Substitutions in a nanobody designed against RidA

The target is the enamine deaminase RidA (YjgF/YER057c/UK114 family) from Bacilli.

Target sequence: MAIYQNSIIVNRPLLLISGQTPQIEESIPDLIEDQLDIVIAKIDAILTENNAEISNIAKMNIYITDREYLYAVRSKLSNYLKDTKPAMTLVVVSSLIDPLFKVEMDAAVSL

Starting nanobody, numbered sequentially along the chain: QVQLQESGGGLVQAGGSLRLSCAASGNIYGTVVMGWYRQAPGKEREFVAAIFWRGRTNYADSVKGRFTISRDNAKNTVYLQMNSLKPEDTAVYYCASLVTKYWGQGTQVTVSS

The two are predicted to dock like this:
């Protein structure tokens, strides 16, 4: 089941969320599922700080370092987004800024 | 948002044990990484232990082998089992949501010699 749509028109202010890394304090967990939990929780915290809802997410960009993480990403995002279908880019990159990062995400939110 | 309620602190003799509890309520995304920090009088707050939703743990060197952090995800509760307590473990212990940087009010642990 698709978790994105091809396009979204936004005619309201945008909250632009910088790339959220899977690091918490000085720790980077090994498992992709733990890294996804951190990244998603950081995005959710930023929504809360700005009085925005998950349904306001208009675009997400997801960067992973191995295609074997695709199922985990889609599963976690489907559970988080529920009925919300942002525009989405999901790509496999050769590296993130720390070689221990398996996933990073950024987002744009329609306020 | 996430709300955190600590319990289980108290006075214990050196060598004794205590178990701290932290009940979390509210937004479950705020609980994916939970932990304990402590602050002794006149000192900065320091990391004690953390636990991820899936059970991975991390400990400060000063407590490794003596303290065990655990969680019950059905109850959204985190525990800190503190064994072989020393007077230098005396502090206010704070439960924390590490992602959202929310803190409980703290519970006092006093270890007498």
């Amino acid at each position: 089941m698709a978790i994105y749509q091809n396009s979204i028109i936004v005619n309201r202010p945008l909250l632009l969320i910088s790339g959220q890394t899977p690091q918490i304090e000085e720790s980077i967990p090994d498992l992709i599922e733990d890294q996804l939990d951190i990244v998603i929780a950081k995005i959710d915290a930023i929504l809360t700080e700005n009085n925005a809802e998950i349904s306001n997410i208009a675009k997400m960009n997801i960067y992973i370092t191995d295609r074997e993480y695709l199922y985990a990403v889609r599963s976690k995002l489907s559970n988080y987004l529920k009925d919300t279908k942002p525009a989405m880019t999901l790509v496999v990159v050769s590296s993130l800024i720390d070689p221990l990062f398996k996933v990073e995400m950024d987002a744009a939110v329609s306020l | 948002q996430v709300q955190l309620q600590e319990s289980g602190g108290g006075l214990v003799q050196a060598g004794g044990s205590l178990r701290l509890s932290c009940a979390a309520s509210g937004n479950i995304y705020g609980t994916v990484v939970m932990g304990w920090y402590r602050q002794a009088p006149g000192k900065e707050r320091e990391f004690v232990a953390a636990i991820f939703w899936r059970g991975r743990t991390n400990y400060a060197d000063s407590v490794k082998g003596r303290f065990t952090i655990s969680r019950d995800n059905a109850k959204n509760t985190v525990y800190l089992q503190m064994n072989s307590l020393k007077p230098e473990d005396t502090a206010v212990y704070y439960c924390a949501s590490l992602v959202t940087k929310y803190w409980g009010q703290g519970t006092q642990v006093t270890v007498s010699s």

All structures and binding changes described here are computational predictions rather than experimental observations.

Design 1 changes binder Arg56 to Ser in CDR2 and Val99 to Arg in CDR3. Its predicted affinity is greatly diminished versus the reference, the best design so far, which here is the starting nanobody. Arg56 originally hydrogen-bonds to target Ser27 and rests on Pro29, while Val99 lies against target Ile24, Ala41 and Lys42. The variant has no reliable bound pose. A long cation may suit the site beside Lys42 poorly, but the two substitutions are not separated.

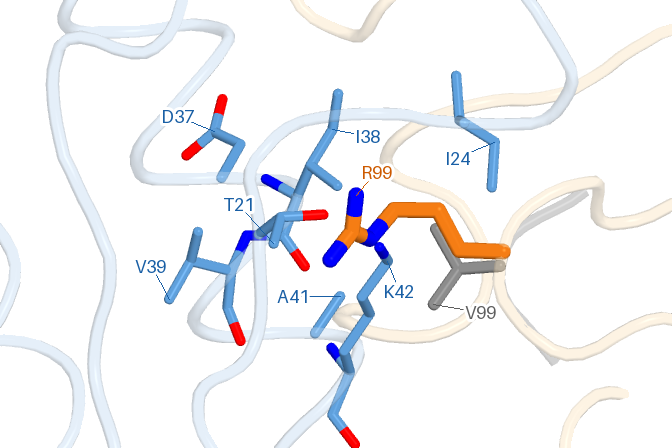
Val99 to Arg, overlaid on the earlier pose near target Ile24, Ala41 and Lys42, with the old side chain gray, the new one orange and target residues blue. Only one of the repeated predictions is pictured each time, with dashes for its possible hydrogen bonds; the text follows the consensus of the predictions, so the two can differ.

Design 2 changes Arg54 to Ile in CDR2. According to the prediction, this makes the binder much worse at holding the target. Arg54 lies against target Glu33 and Asp34, and with Ile no dependable pose emerges. A hydrocarbon side chain is probably a poor partner for these carboxylates.

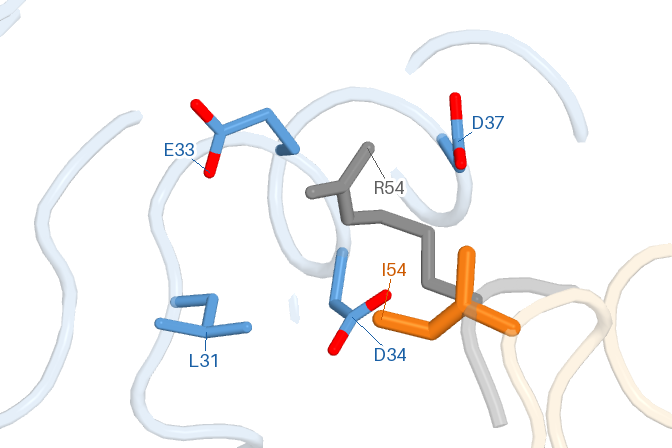
Arg54 to Ile, with target Glu33, Asp34 and Asp37.

Design 3 changes Val99 to Trp. Predicted affinity after this substitution stands far below that of the reference. The binder can no longer be placed with confidence, which suggests that the space Val occupies among target Ile24, Ala41 and Lys42 cannot take a bulky indole.

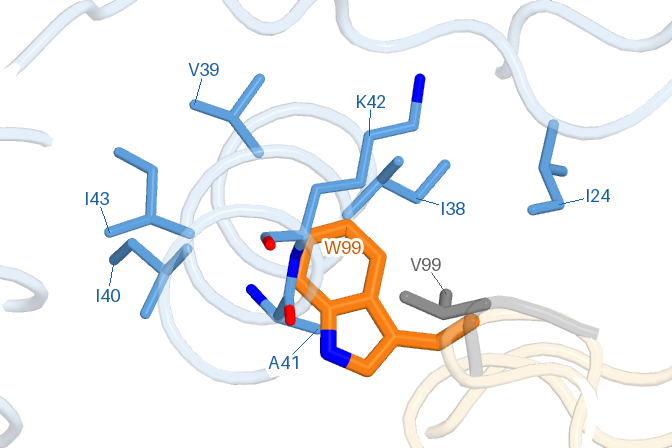
Val99 to Trp, overlaid on the earlier pose near target Ile24, Ile38, Ala41 and Lys42.

Design 4 changes Asn27 to Ser in CDR1. Introduced into this binder, the substitution is roughly neutral for predicted binding. Both small polar residues hydrogen-bond to target Asp44, so they seem to do the same job. The reference keeps Asn27.

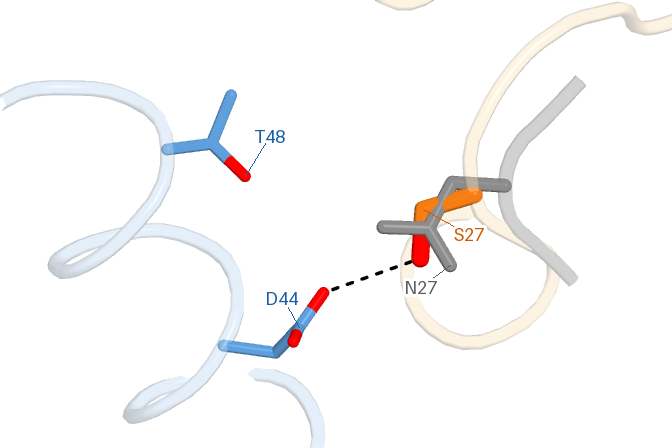
Asn27 to Ser, with target Asp44 and Thr48.

Design 5 changes Leu98 to Thr in CDR3. With this substitution, the predicted verdict for binding is impairment. Leu98 contacts target Ile24. Thr keeps that contact and adds target Glu25, which also gains a hydrogen bond from binder Tyr37. These additions apparently fail to compensate for a smaller, more polar surface against Ile24.

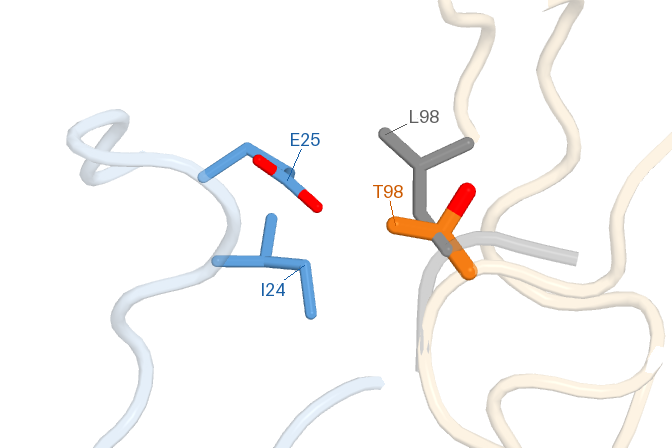
Leu98 to Thr, with target Ile24 and Glu25.

Design 6 changes Phe52 to Tyr in CDR2. The prediction marks it as affinity-enhancing. The ring still sits against target Pro29, Asp34 and Ile38, and Tyr adds a hydrogen bond to the target's loop residue Ser27. The hydroxyl plausibly supplies a polar link at no cost to packing. This design becomes the reference.

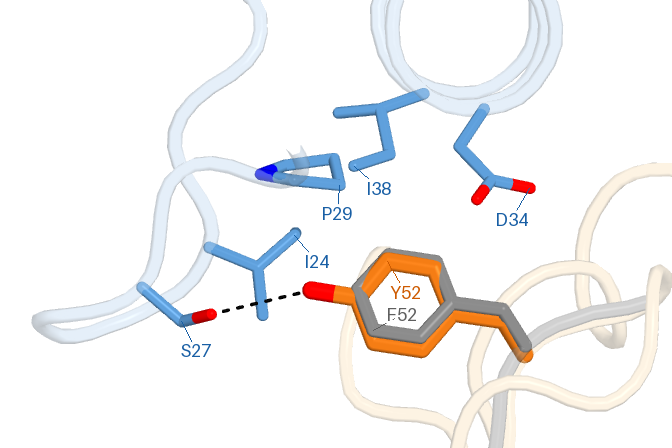
Phe52 to Tyr, with target Ser27, Pro29, Asp34 and Ile38.

Design 7 changes Trp53 to Arg and Arg54 to Lys, both in CDR2. Its computed affinity is sharply diminished versus the reference. Trp53 grazes target Asp37, whereas Arg53 finds no stable partner. Arg54 contacts target Glu33 and forms a salt bridge with Asp34. Lys54 loses both interactions yet remains near the like charge of target Lys76. Binder Val99 also loses contact with target Ile24. Uncompensated positive charge may contribute, though neither substitution can be blamed alone.

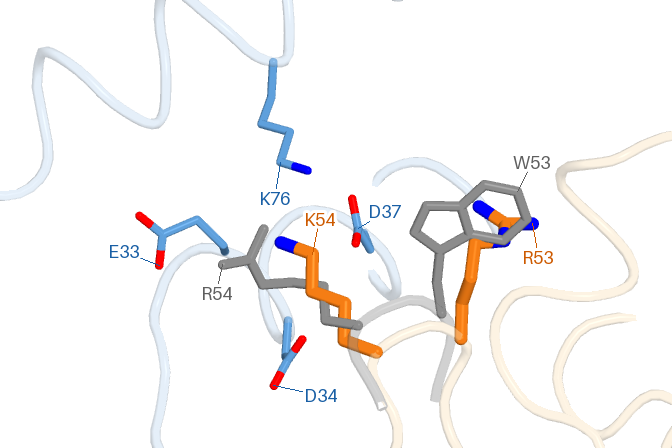
Trp53 to Arg and Arg54 to Lys, with target Glu33, Asp34, Asp37 and Lys76.

Design 8 changes Val32 to Arg in CDR1. The model predicts that this makes the binder far worse at holding the target. Both residues lie against Asp37 and Ala41 on the target's helix, so the contacts do not explain the loss. Arg may simply be too large for this position.

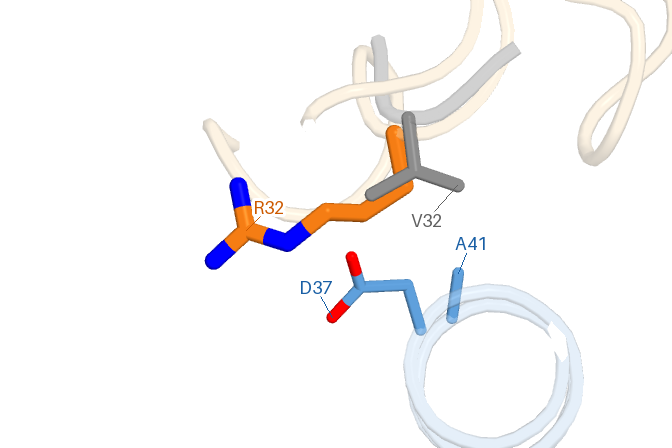
Val32 to Arg, with target Asp37 and Ala41.

Design 9 changes Asn27 to Gln, Tyr52 to Asp and Arg56 to Lys. Expected affinity stands well below that of the reference, by a wide margin. No trustworthy pose remains to show their former contacts with target Asp44, Ser27, Pro29, Asp34 and Ile38. Replacing the ring at 52 with a carboxylate beside target Asp34 is a plausible cause, but it is not isolated.

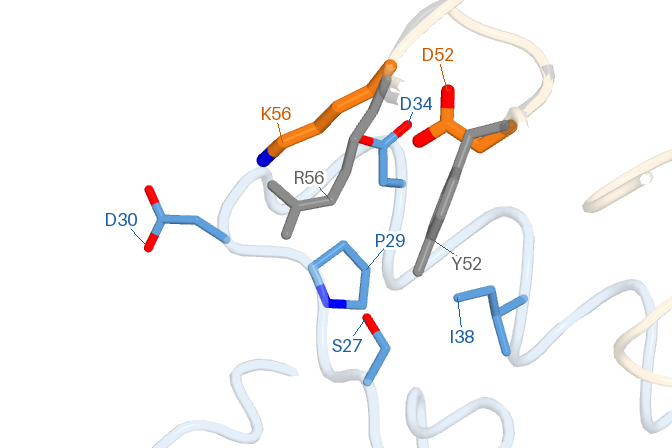
Tyr52 to Asp and Arg56 to Lys, overlaid on the earlier pose near target Ser27, Pro29, Asp34 and Ile38.

Design 10 changes Arg54 to Ser and Val99 to Ile. Introduced together, they are an improvement for predicted binding. Ser54 replaces the salt bridge to target Asp34 with a hydrogen bond and removes a positive charge near Lys76. Ile99 keeps target Ile24 and Ala41 and exchanges Lys42 for Ile38, perhaps filling the nonpolar site better. Either could account for the gain, which comes although binder Tyr29 loses target Ile40, Val33 loses Ile24, and Tyr52 loses its bond to Ser27. Both substitutions enter the reference.

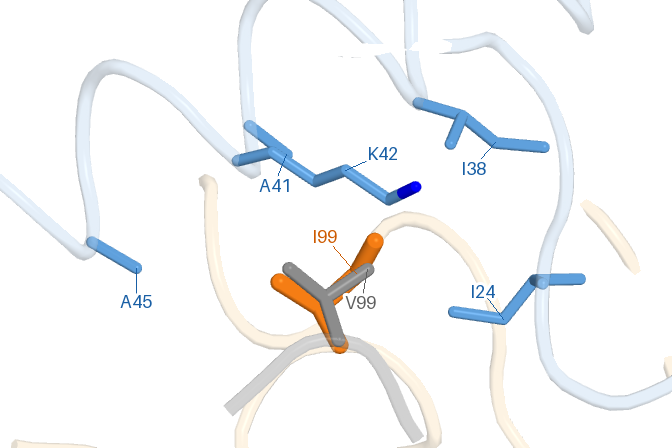
Val99 to Ile, with target Ile24, Ile38, Ala41 and Lys42.

Design 11 changes Arg56 to Ser, Leu98 to Ile and, also in CDR3, Thr100 to Gly. The predicted verdict for binding is essentially no change. Arg56, by now resting on target Leu31, gives way to a Ser that hydrogen-bonds to Asp34. Ile98 preserves the contact with target Ile24, and neither residue at 100 engages the target steadily. Binder Val33 shifts from target Ile38 to Ile24, and Tyr29 loses Ala41. Gains and losses may cancel, and the reference stands.

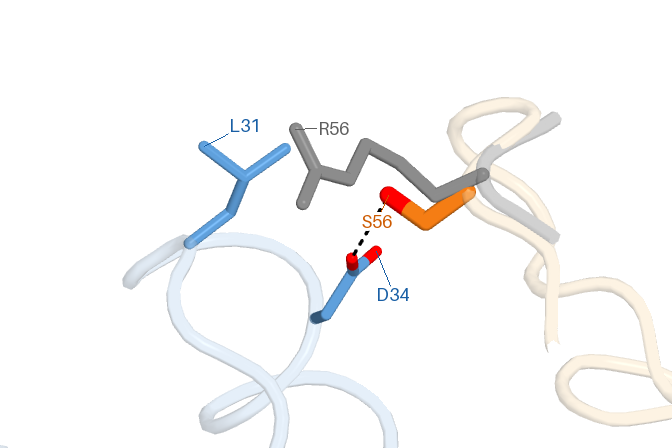
Arg56 to Ser, with target Leu31 and Asp34.

Design 12 changes Ser54 to His. The prediction classes it as affinity-reducing. His keeps a hydrogen bond to target Asp34, adds another to Asp37 and touches Glu33. The richer contacts do not account for the result, although the ring may fit less comfortably than a small hydroxyl group.

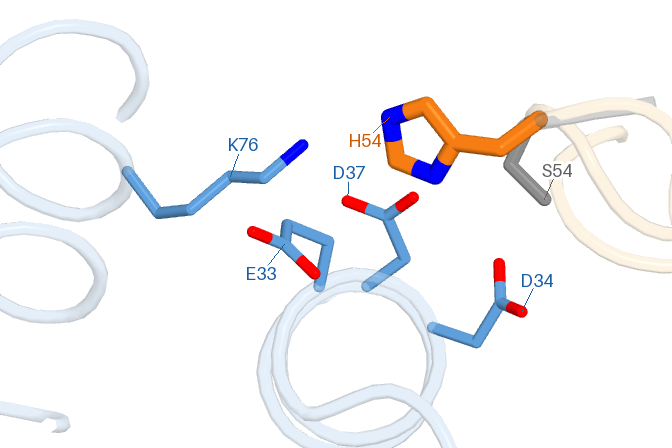
Ser54 to His, with target Glu33, Asp34, Asp37 and Lys76.

Design 13 changes Trp53 to Ala and Arg56 to Lys. Its modelled affinity is diminished versus the reference. Ala53 brushes target Asp34 and Asp37, where Trp only skims Asp37, and Lys56 rests on target Leu31 as Arg does. These small differences offer no clear explanation.

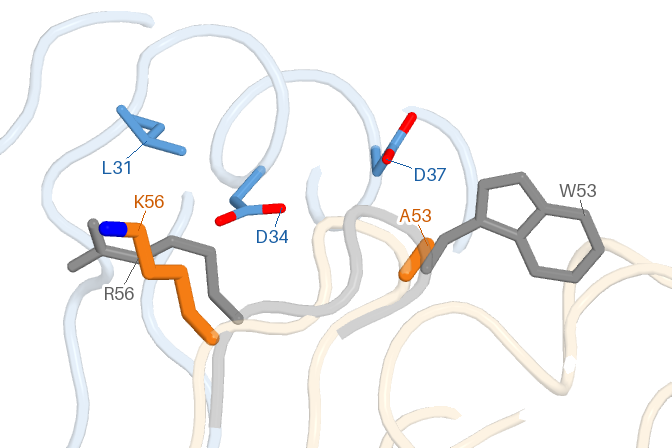
Trp53 to Ala and Arg56 to Lys, with target Leu31, Asp34 and Asp37.

Design 14 changes Arg56 to Lys alone. According to the prediction, the binder is no better or worse at holding the target. The contact with target Leu31 persists, and the reference is unchanged. This points to Trp53 to Ala as the source of the loss in design 13, perhaps because the indole supports the shape of CDR2.

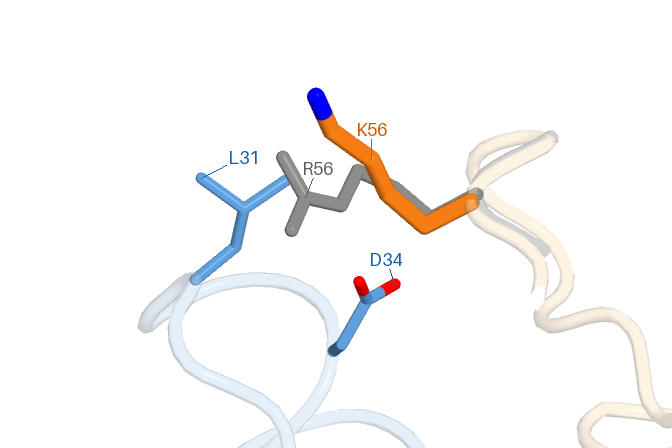
Arg56 to Lys, with target Leu31 and Asp34.

Design 15 changes Ser54 to Leu. Predicted affinity afterwards stands far below that of the reference. The hydrogen bond to target Asp34 disappears, and Leu makes only glancing contact with Glu33 and Asp34. As with Ile in design 2, a nonpolar side chain appears mismatched to this acidic patch.

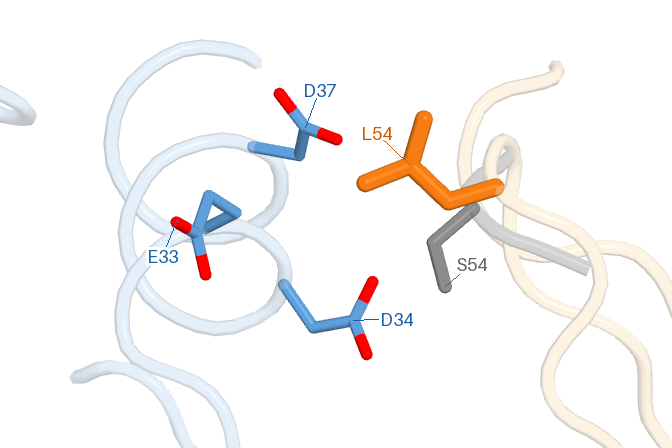
Ser54 to Leu, with target Glu33, Asp34 and Asp37.

Design 16 changes Arg56 to Gly, Thr57 to Ala and Asn58 to Glu, all in CDR2. Introduced into this binder, the set is an improvement for predicted binding. Gly56 gives up the contact with target Leu31, and position 57 has no lasting contact before or after. Glu58 hydrogen-bonds to target Ser27, which Asn only grazes, and binder Ser54 gains a backbone hydrogen bond to target Asp34. The longer reach of Glu and the flexibility of Gly may both help, but their effects are not separated. All three are retained.

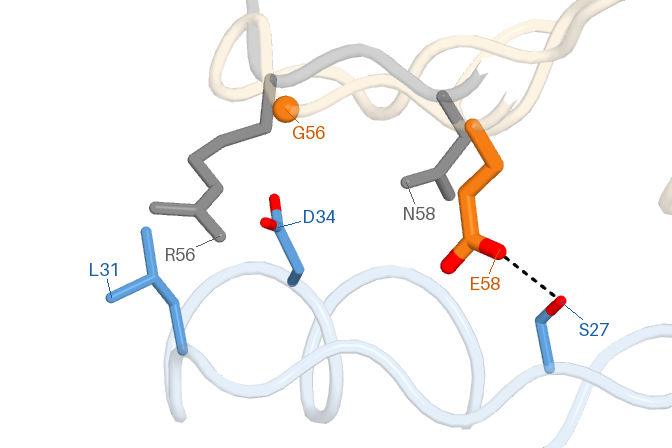
Arg56 to Gly and Asn58 to Glu, with target Ser27, Leu31 and Asp34.

Design 16 is the best overall, with a confidently modelled interface and predicted binding far better than that of the starting nanobody. It carries Phe52 to Tyr, Arg54 to Ser, Arg56 to Gly, Thr57 to Ala, Asn58 to Glu and Val99 to Ile.

Final sequence: QVQLQESGGGLVQAGGSLRLSCAASGNIYGTVVMGWYRQAPGKEREFVAAIYWSGGAEYADSVKGRFTISRDNAKNTVYLQMNSLKPEDTAVYYCASLITKYWGQGTQVTVSS

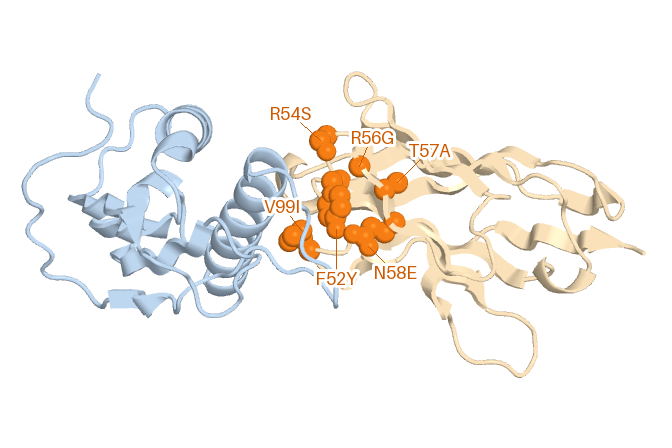
The final complex, with the target pale blue, the binder pale orange and side chains that differ from the start as orange spheres.

The predictions favor a binder that covers the target's helix and neighboring loop with modestly sized aliphatic side chains: Val32 on target Asp37, Val33 on Ile38, Leu or perhaps Ile at 98 on Ile24, and Ile99 on Ile38, Ala41 and Lys42. Two aromatic residues extend this surface, Tyr52 over target Pro29, Asp34 and Ile38, and the unvaried Tyr29 over Ile40, Ala41, Asp44 and Tyr80. Hydrogen bonds come from Asn or Ser at 27 to target Asp44, Ser54 to Asp34, and Glu58 to Ser27. Position 56 tolerates several residues, while Trp53 appears worth keeping despite its slight contact. The predictions disfavor Trp at 99, Arg at 32, Thr at 98, and nonpolar residues or His at 54. Arg at 99, Asp at 52, Arg at 53 and Lys at 54 are also suspect, although each appears only alongside other substitutions.